Interviewer: The target is the flagellar protein FliT from Methylophilus.

Target sequence: MSQALINTYESAAKLMEQMLIAARQNAWEKVTELEQSYMLKIEVVKTLEQNMRLASESLAPEYHARKQVLVQKILADDAEIRNLLYPVMHRITDMIFDAQLHARIPPDVT

Starting minibinder sequence: DPVERALARTIRKLQRGLREEEELLAASEPGSEQAKAYAELARPYKEGIIIIKAIHAVQSGRRVFDNARFGN

Structure prediction before any mutation:
């Protein structure tokens, strides 16, 4: 179970890295697609960790250290993706508002 | 979840805006200034839908990750 867990974390980290590369290229549809694959890998991680807990198994120290490295990389890449994404959303919102004003179409009234 | 509901509302609003601009474009004389205006209005709606879907996906991925690590 330990090697399968680490292999699955490695796959998830690779997918998140691919998402960051796509985000840097403004390929946001690709990011959305990769997130689906990533979430499937994380569900496998959840299952493997639950099975290890039920069997009272623990990771050897070298596997534990590798897991920590992979988790930190996943979190760092995720944070960078979000830092790239939020300004893009703000710019798109402004573009929609400006386009409505130039076409003299009133903003949506609630 | 209020964030999920806000994203869903935003997607529906953008989809409505896109549909309205495409209908106005289809009703406009090809090559007219009006047709150009409606085409320009449709582009940011298309881009916005892509971006909001990406935001939803990124938030979902983090939620799944945190759930696997800290809870059920």
């Amino acid at each position: 179970m330990s090697q399968a867990l680490i292999n699955t974390y490695e796959s998830a980290a690779k997918l998140m890295e691919q998402m960051l590369i796509a985000a840097r290229q403004n390929a946001w549809e690709k990011v959305t697609e990769l997130e689906q694959s990533y979430m499937l890998k994380i569900e496998v991680v959840k299952t493997l960790e639950q099975n290890m807990r039920l069997a009272s198994e623990s990771l050897a120290p070298e596997y534990h250290a590798r897991k920590q490295v992979l988790v930190q990389k996943i979190l760092a890449d995720d944070a960078e993706i979000r830092n790239l994404l939020y300004p893009v959303m703000h710019r798109i919102t402004d573009m929609i508002f400006d386009a409505q004003l130039h076409a003299r179409i009133p903003p949506d009234v609630t | 979840d209020p964030v999920e509901r806000a994203l869903a509302r935003t997607i529906r609003k953008l989809q409505r805006g896109l549909r309205e601009e495409e209908e106005l474009l289809a009703a406009s004389e090809p090559g007219s200034e009006q047709a150009k205006a409606y085409a320009e209005l449709a582009r940011p709606y298309k881009e916005g839908i892509i971006i909001i879907k990406a935001i939803h996906a990124v938030q979902s991925g983090r939620r799944v990750f945190d759930n696997a690590r800290f809870g059920n």

Designer: All structures and binding outcomes here are computed predictions, not measurements.

Interviewer: The first trial makes two swaps in the binder, Ala57→Arg and Gly71→Trp. Ala57, in the second helix, rests against target Thr32 and Glu35, while Gly71 has no consistent partner. Is this an improvement?

Designer: No, a large predicted regression. The variant cannot be placed reliably on the target, so contacts offer no explanation. Arginine may crowd the spot alanine occupies, but either swap could be responsible.

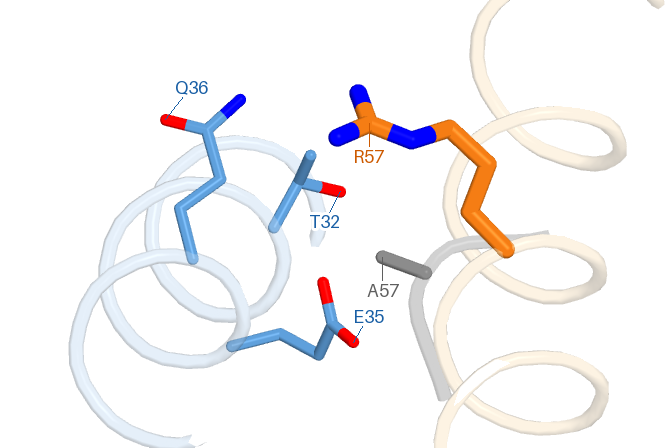
Ala57→Arg beside target Thr32, Glu35 and Gln36, with the old side chain gray, the new one orange and target residues blue. Only one of the repeated predictions is pictured each time, with dashes for its possible hydrogen bonds; the discussion ignores those that don't recur across predictions.

Interviewer: Ile51→Gly changes a residue nestled among target Trp28, Val88, Met89 and Ile92. Better, worse or a tie?

Designer: Far worse in the prediction, with no dependable bound arrangement. Glycine probably empties a hydrophobic site and may also loosen the helix.

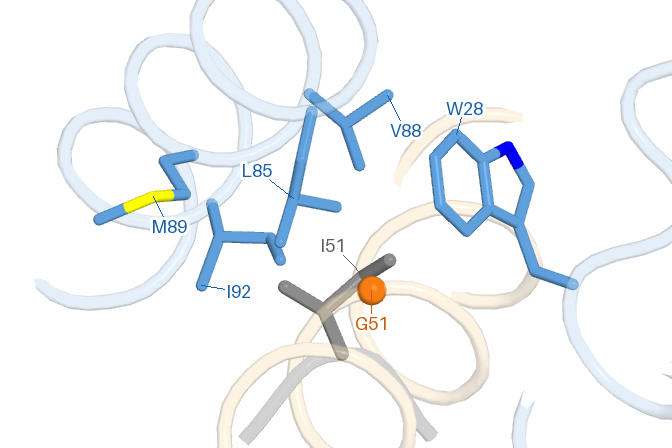
Ile51→Gly among target Trp28, Leu85, Val88, Met89 and Ile92.

Interviewer: Take Val58→Asn with Gly61→His. Val58 meets target Arg82 and Leu85, and Gly61 just grazes target Glu35, Tyr38 and Met39. Is binding up, down or flat?

Designer: Predicted binding is sharply down, and the binder's placement is uncertain. A polar group at 58 or added bulk at 61 could each disrupt the fit.

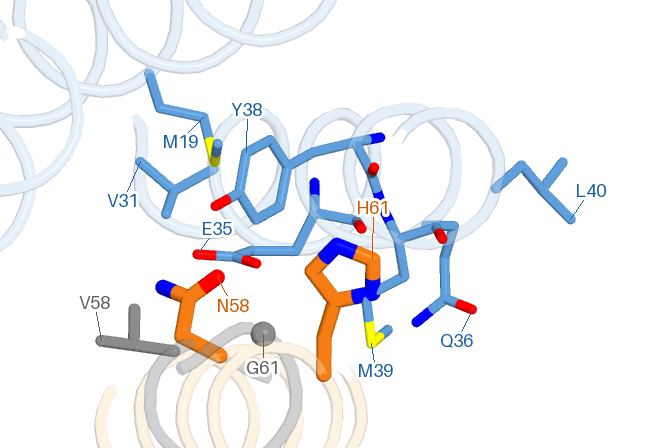
Val58→Asn and Gly61→His, overlaid on the earlier design's pose, near target Val31, Glu35, Tyr38 and Met39.

Interviewer: Gly61→Arg changes that glycine again, alongside Phe65→Ile. The Phe65 ring lies against target Ile42, Val71, Ile74 and Leu75. What is the net effect?

Designer: A large computed loss, with no trustworthy complex. Arginine may lack room, and isoleucine may fill the ring's site poorly, but the effects are not separated.

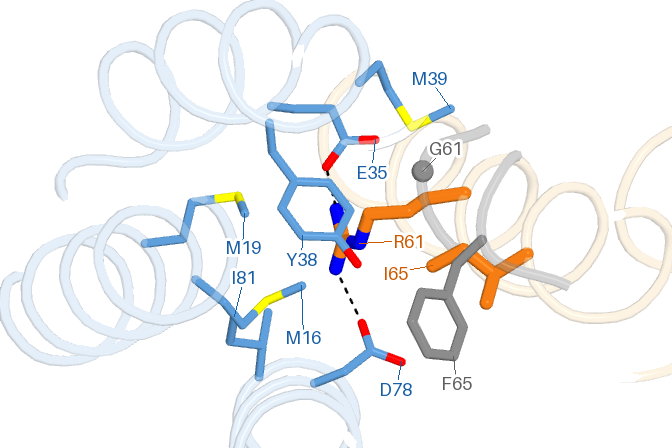
Gly61→Arg and Phe65→Ile, with target residues including Glu35, Tyr38, Met39 and Asp78.

Interviewer: Does Gly61→Phe alone, facing target Glu35, Tyr38 and Met39, hold the target more firmly?

Designer: No, it is predicted to hold far less firmly, again without a clear placement. This isolates position 61. Since histidine, arginine and phenylalanine all accompany large losses, the helices probably approach too closely here for a big side chain.

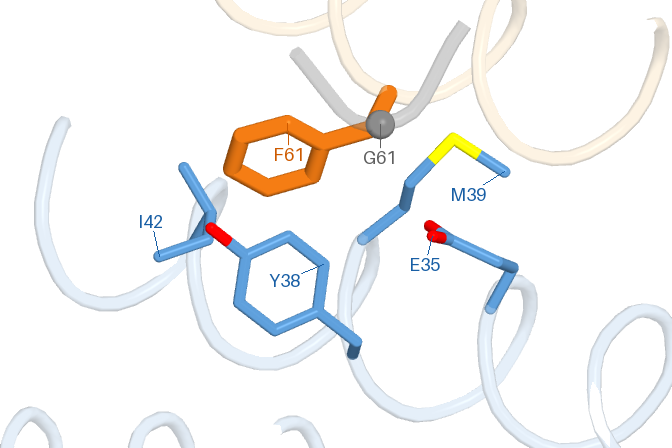
Gly61→Phe, overlaid on the earlier design's pose, beside target Glu35, Tyr38, Met39 and Ile42.

Interviewer: The parent is still the starting design, where Ile55 touches target Leu85 and Met89. Does Ile55→Ala improve on it?

Designer: Yes, a large predicted improvement, and this variant becomes the parent. Alanine keeps the same partners, so the contacts alone do not explain the gain. Isoleucine may be too bulky to let the helix settle against the target.

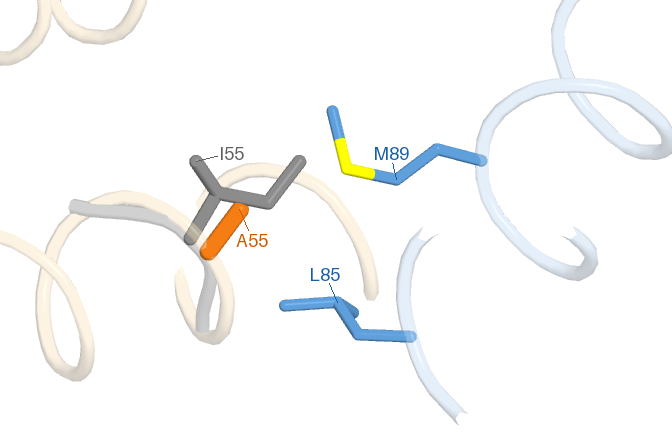
Ile55→Ala against target Leu85 and Met89.

Interviewer: Binder Ile52 also leans on target Met89. Is Ile52→Phe better, worse or a tie?

Designer: A predicted tie, so the parent stays. The ring still meets target Met89, suggesting that either hydrophobic side chain serves.

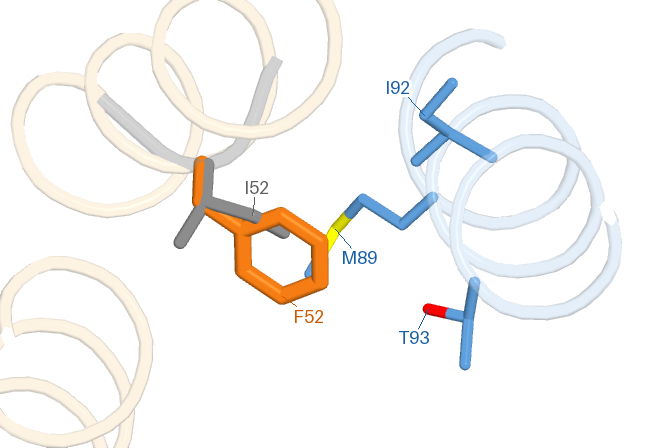
Ile52→Phe near target Met89, Ile92 and Thr93.

Interviewer: Now Pro44→Leu joins Ile52→Phe. Pro44 sits in the second helix against target Met95 and Ile96, and Ile52 against target Met89. Up, down or flat?

Designer: Up in the prediction, and both swaps join Ala55 in the parent. Leu44 keeps proline's partners and adds target Ile92, while Phe52 stays on target Met89. Because Phe52 alone ties, leucine is the likely contributor, though the two could cooperate. It plausibly covers more hydrophobic surface and restores a backbone hydrogen bond donor that proline lacks.

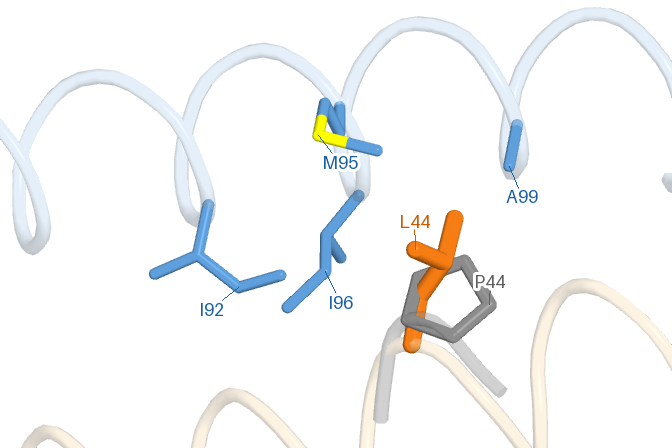
Pro44→Leu beside target Ile92, Met95, Ile96 and Ala99.

Interviewer: What is the net effect of Ala55→Val with Asn72→Glu? Ala55 contacts target Leu85 and Met89, and Asn72, at the binder's tail, has no lasting contact.

Designer: No net effect is predicted. Valine keeps alanine's partners, binder Ala54 gains target Leu85, and Glu72 approaches target Glu49, another negative charge. Position 55 seems to tolerate valine, which is smaller than isoleucine, although opposing effects could be cancelling.

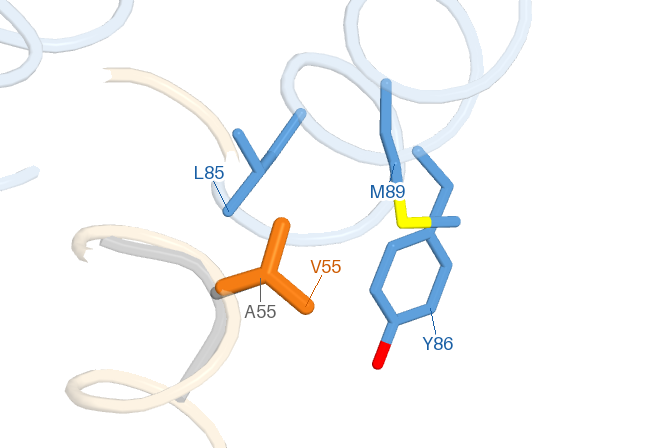
Ala55→Val near target Leu85, Tyr86 and Met89.

Interviewer: Consider Arg62→Phe with Arg69→Tyr. Arg62 forms a salt bridge with target Asp78 but also lies against the positive target Arg82, and Arg69 touches target Val71. Is the hold firmer?

Designer: No, about as firm in the model. Phe62 only skims arginine's partners, while Tyr69 meets target Lys67 and Val71. Binder Asn67 gains a hydrogen bond to target Lys46, and binder Gln59 loses its bond to target Arg82. Relief of charge repulsion may offset the lost salt bridge.

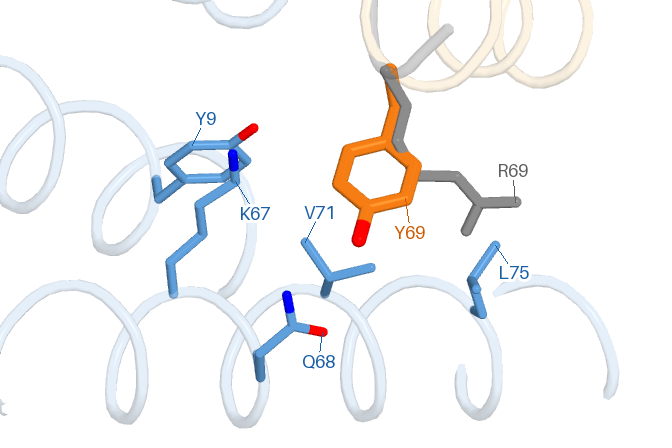
Arg69→Tyr near target Tyr9, Lys67, Gln68, Val71 and Leu75.

Interviewer: Phe65→Tyr adds a hydroxyl to the ring among target Ile42, Val71, Ile74 and Leu75. Is that an improvement?

Designer: No, predicted binding is neither better nor worse. Tyrosine retains only target Leu75, and binder Arg62 loses its salt bridge to target Asp78. The contacts do not explain why those losses cost so little.

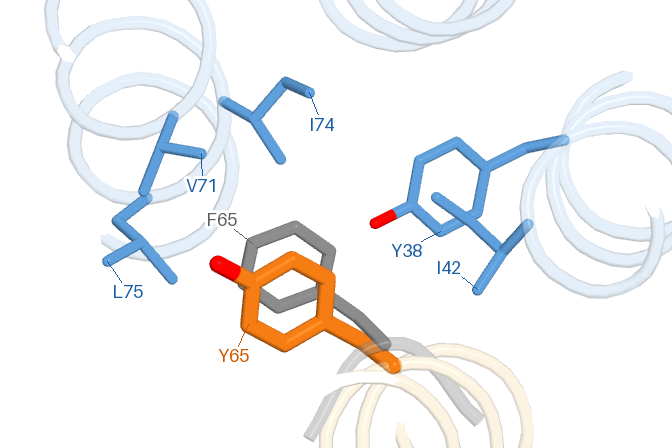
Phe65→Tyr among target Tyr38, Ile42, Val71, Ile74 and Leu75.

Interviewer: How would you tag Gly48→Ala with Val58→Ile: better, worse or tie? Gly48 brushes target Ile92, and in this parent Val58 meets target Glu35, Arg82 and Leu85.

Designer: A computed tie. Ala48 makes fuller contact with target Ile92. Ile58 keeps target Glu35 and Arg82 and trades Leu85 for Val31 and Ile81. The added carbon seems to redistribute packing without improving it.

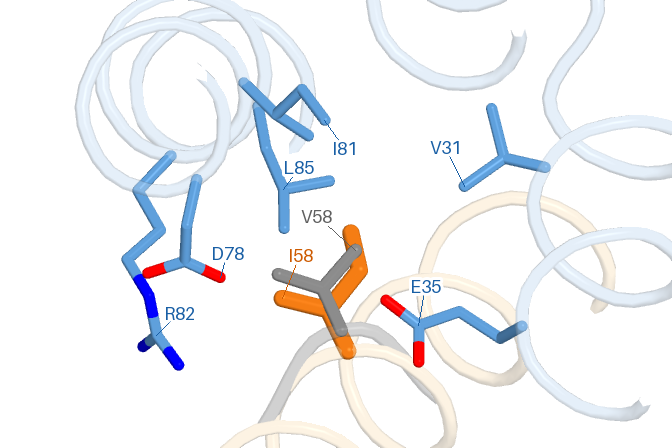
Val58→Ile amid target Val31, Glu35, Asp78, Ile81, Arg82 and Leu85.

Interviewer: Next come Tyr45→Asn and Asn72→Trp. Tyr45 rests on target Ile96 and hydrogen-bonds to target Gln100, while Asn72 has no regular partner. Up, down or flat?

Designer: Flat, as modelled. Asn45 loses the hydrogen bond and scarcely reaches target Ile96, and Trp72 finds no stable contact. The tyrosine's interactions appear dispensable in this parent.

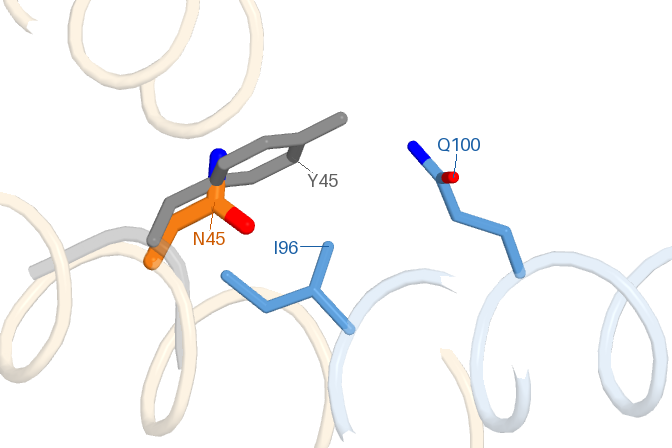
Tyr45→Asn beside target Ile96 and Gln100.

Interviewer: What is the net effect of Arg69→Ile, at the residue touching target Val71?

Designer: No net change in expected binding. Ile69 meets target Tyr9 instead, binder Phe65 also loses target Val71, and binder Asn67 gains a hydrogen bond to target Lys46. This end of the helix seems able to rearrange without needing a positive charge at 69.

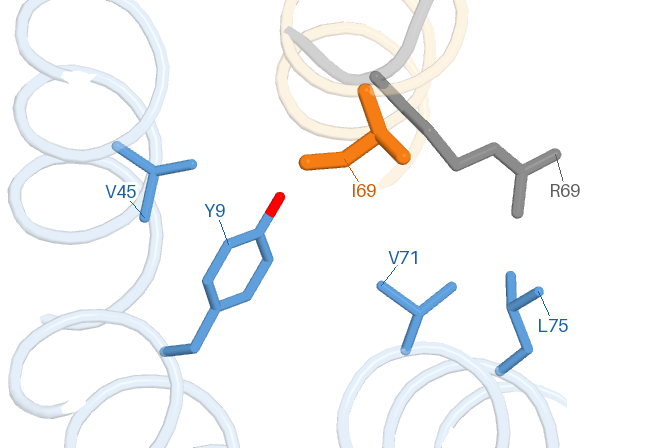
Arg69→Ile near target Tyr9, Val45, Val71 and Leu75.

Interviewer: Tyr45→Leu changes the residue on target Ile96 and Gln100, and Val58→Met the one on target Glu35, Arg82 and Leu85. Together, do they bind more firmly?

Designer: No, just as firmly by prediction. Leu45 keeps target Ile96 without the hydrogen bond. Met58 reaches target Val31, Asp78 and Ile81, with a backbone hydrogen bond to target Arg82. Elsewhere, binder Tyr38 gains target Ala103 and binder Leu44 loses target Ile96. These exchanges may simply balance.

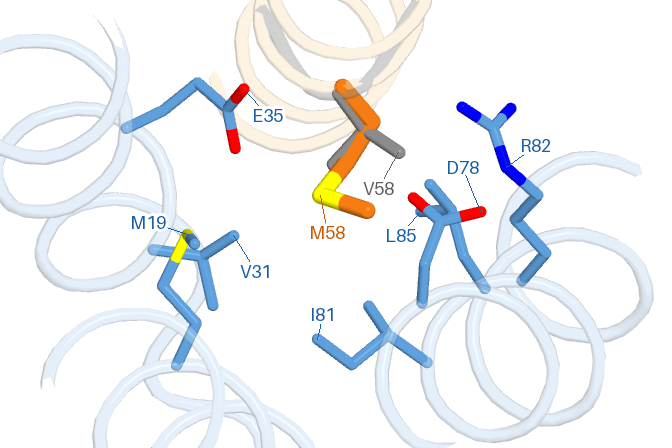
Val58→Met with target residues including Val31, Asp78, Ile81 and Arg82.

Interviewer: Binder Glu47 lies against target Ile92. Does Glu47→Thr improve binding?

Designer: No, it is predicted to be neither better nor worse. Threonine touches the same residue, so the contact probably depends on side-chain carbons rather than charge.

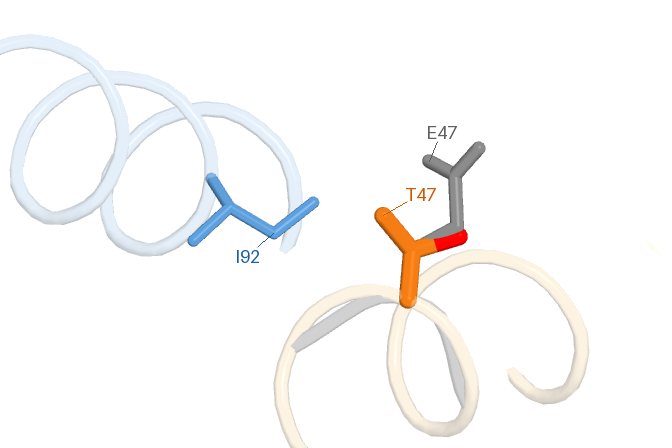
Glu47→Thr beside target Ile92.

Interviewer: Binder Lys53 makes only glancing contact with target Thr32. Is Lys53→His better, worse or a tie?

Designer: A modelled tie. Histidine's contact with target Thr32 is just as faint, suggesting that neither side chain contributes much.

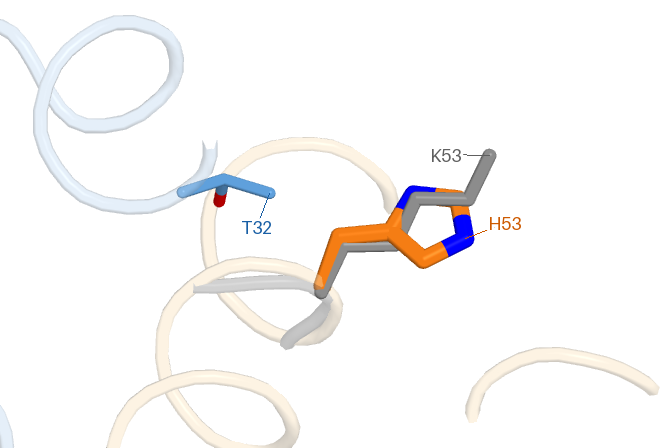
Lys53→His beside target Thr32.

Interviewer: Val58→Met now comes with Ala68→Leu. Val58 sits against target Glu35, Arg82 and Leu85, and Ala68 against target Lys46. Up, down or flat?

Designer: Predicted binding is flat. Met58 meets target Val31 and Ile81 and makes a backbone hydrogen bond to target Arg82, which loses its bond to binder Gln59. Leu68 spreads across target Tyr9, Ile42, Val45 and Lys46. The wider coverage may only compensate for the contacts given up.

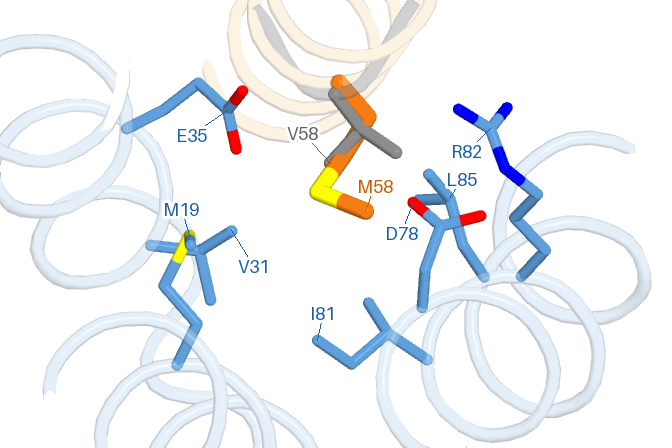
Val58→Met amid target residues including Val31, Glu35, Ile81, Arg82 and Leu85.

Interviewer: What is the net effect of Leu14→Phe with Gln59→Trp? Leu14, in the binder's first helix, hardly reaches target Ile96, and Gln59 hydrogen-bonds to target Arg82.

Designer: No net effect is computed. Phe14 settles onto target Ile96, and Trp59 replaces the hydrogen bond with packing against target Arg82 and Tyr86. Binder Phe52 gains target Ile92, and binder Ala54 gains target Val31. Why the extra contacts bring no benefit is unclear.

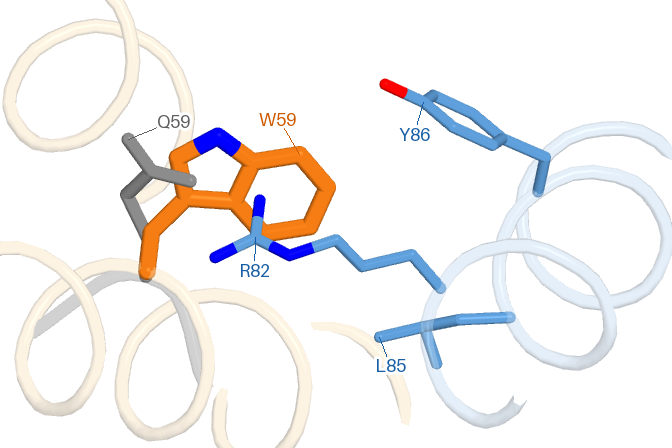
Gln59→Trp near target Arg82, Leu85 and Tyr86.

Interviewer: Which design comes out best overall?

Designer: The parent carrying Pro44→Leu, Ile52→Phe and Ile55→Ala, with none of the later swaps kept. It is predicted to bind far better than the start, and its modelled interface is confident.

Final sequence: DPVERALARTIRKLQRGLREEEELLAASEPGSEQAKAYAELARLYKEGIIIFKAAHAVQSGRRVFDNARFGN

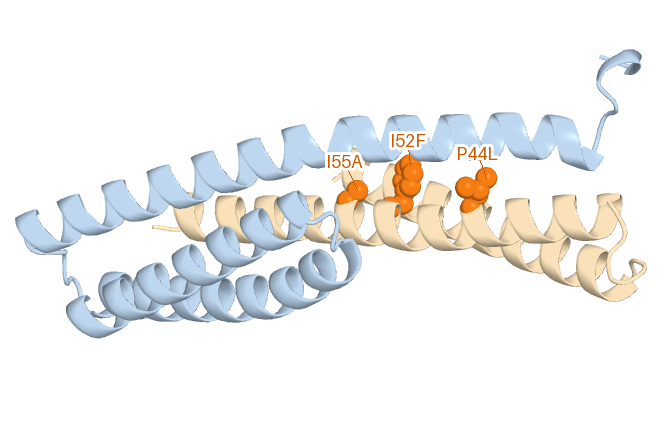
The whole final complex, with the target pale blue, the binder pale orange and the side chains that differ from the start as orange spheres.

Interviewer: What does this target want from a binder?

Designer: The predictions favor a long helix with a largely hydrophobic face and carefully placed bulk. Binder Ile51 appears to be an anchor among target Trp28, Val88, Met89 and Ile92. Leucine is favored over proline at binder position 44, facing target Ile92, Met95 and Ile96, while isoleucine or phenylalanine serves at 52. Binder Phe65 occupies another hydrophobic patch around target Leu75, where tyrosine is tolerated.

Between those patches, they favor small binder residues: glycine at 61, and alanine, or perhaps valine, at 55. They argue against stripping the side chain from 51, putting isoleucine at 55 or adding bulk at 61. Keeping alanine at 57 and a hydrophobic residue at 58 is prudent, though that evidence comes from paired swaps. Beyond these positions, larger side chains and extra contacts bring no clear predicted gain, so a close fit seems to matter more than wider coverage.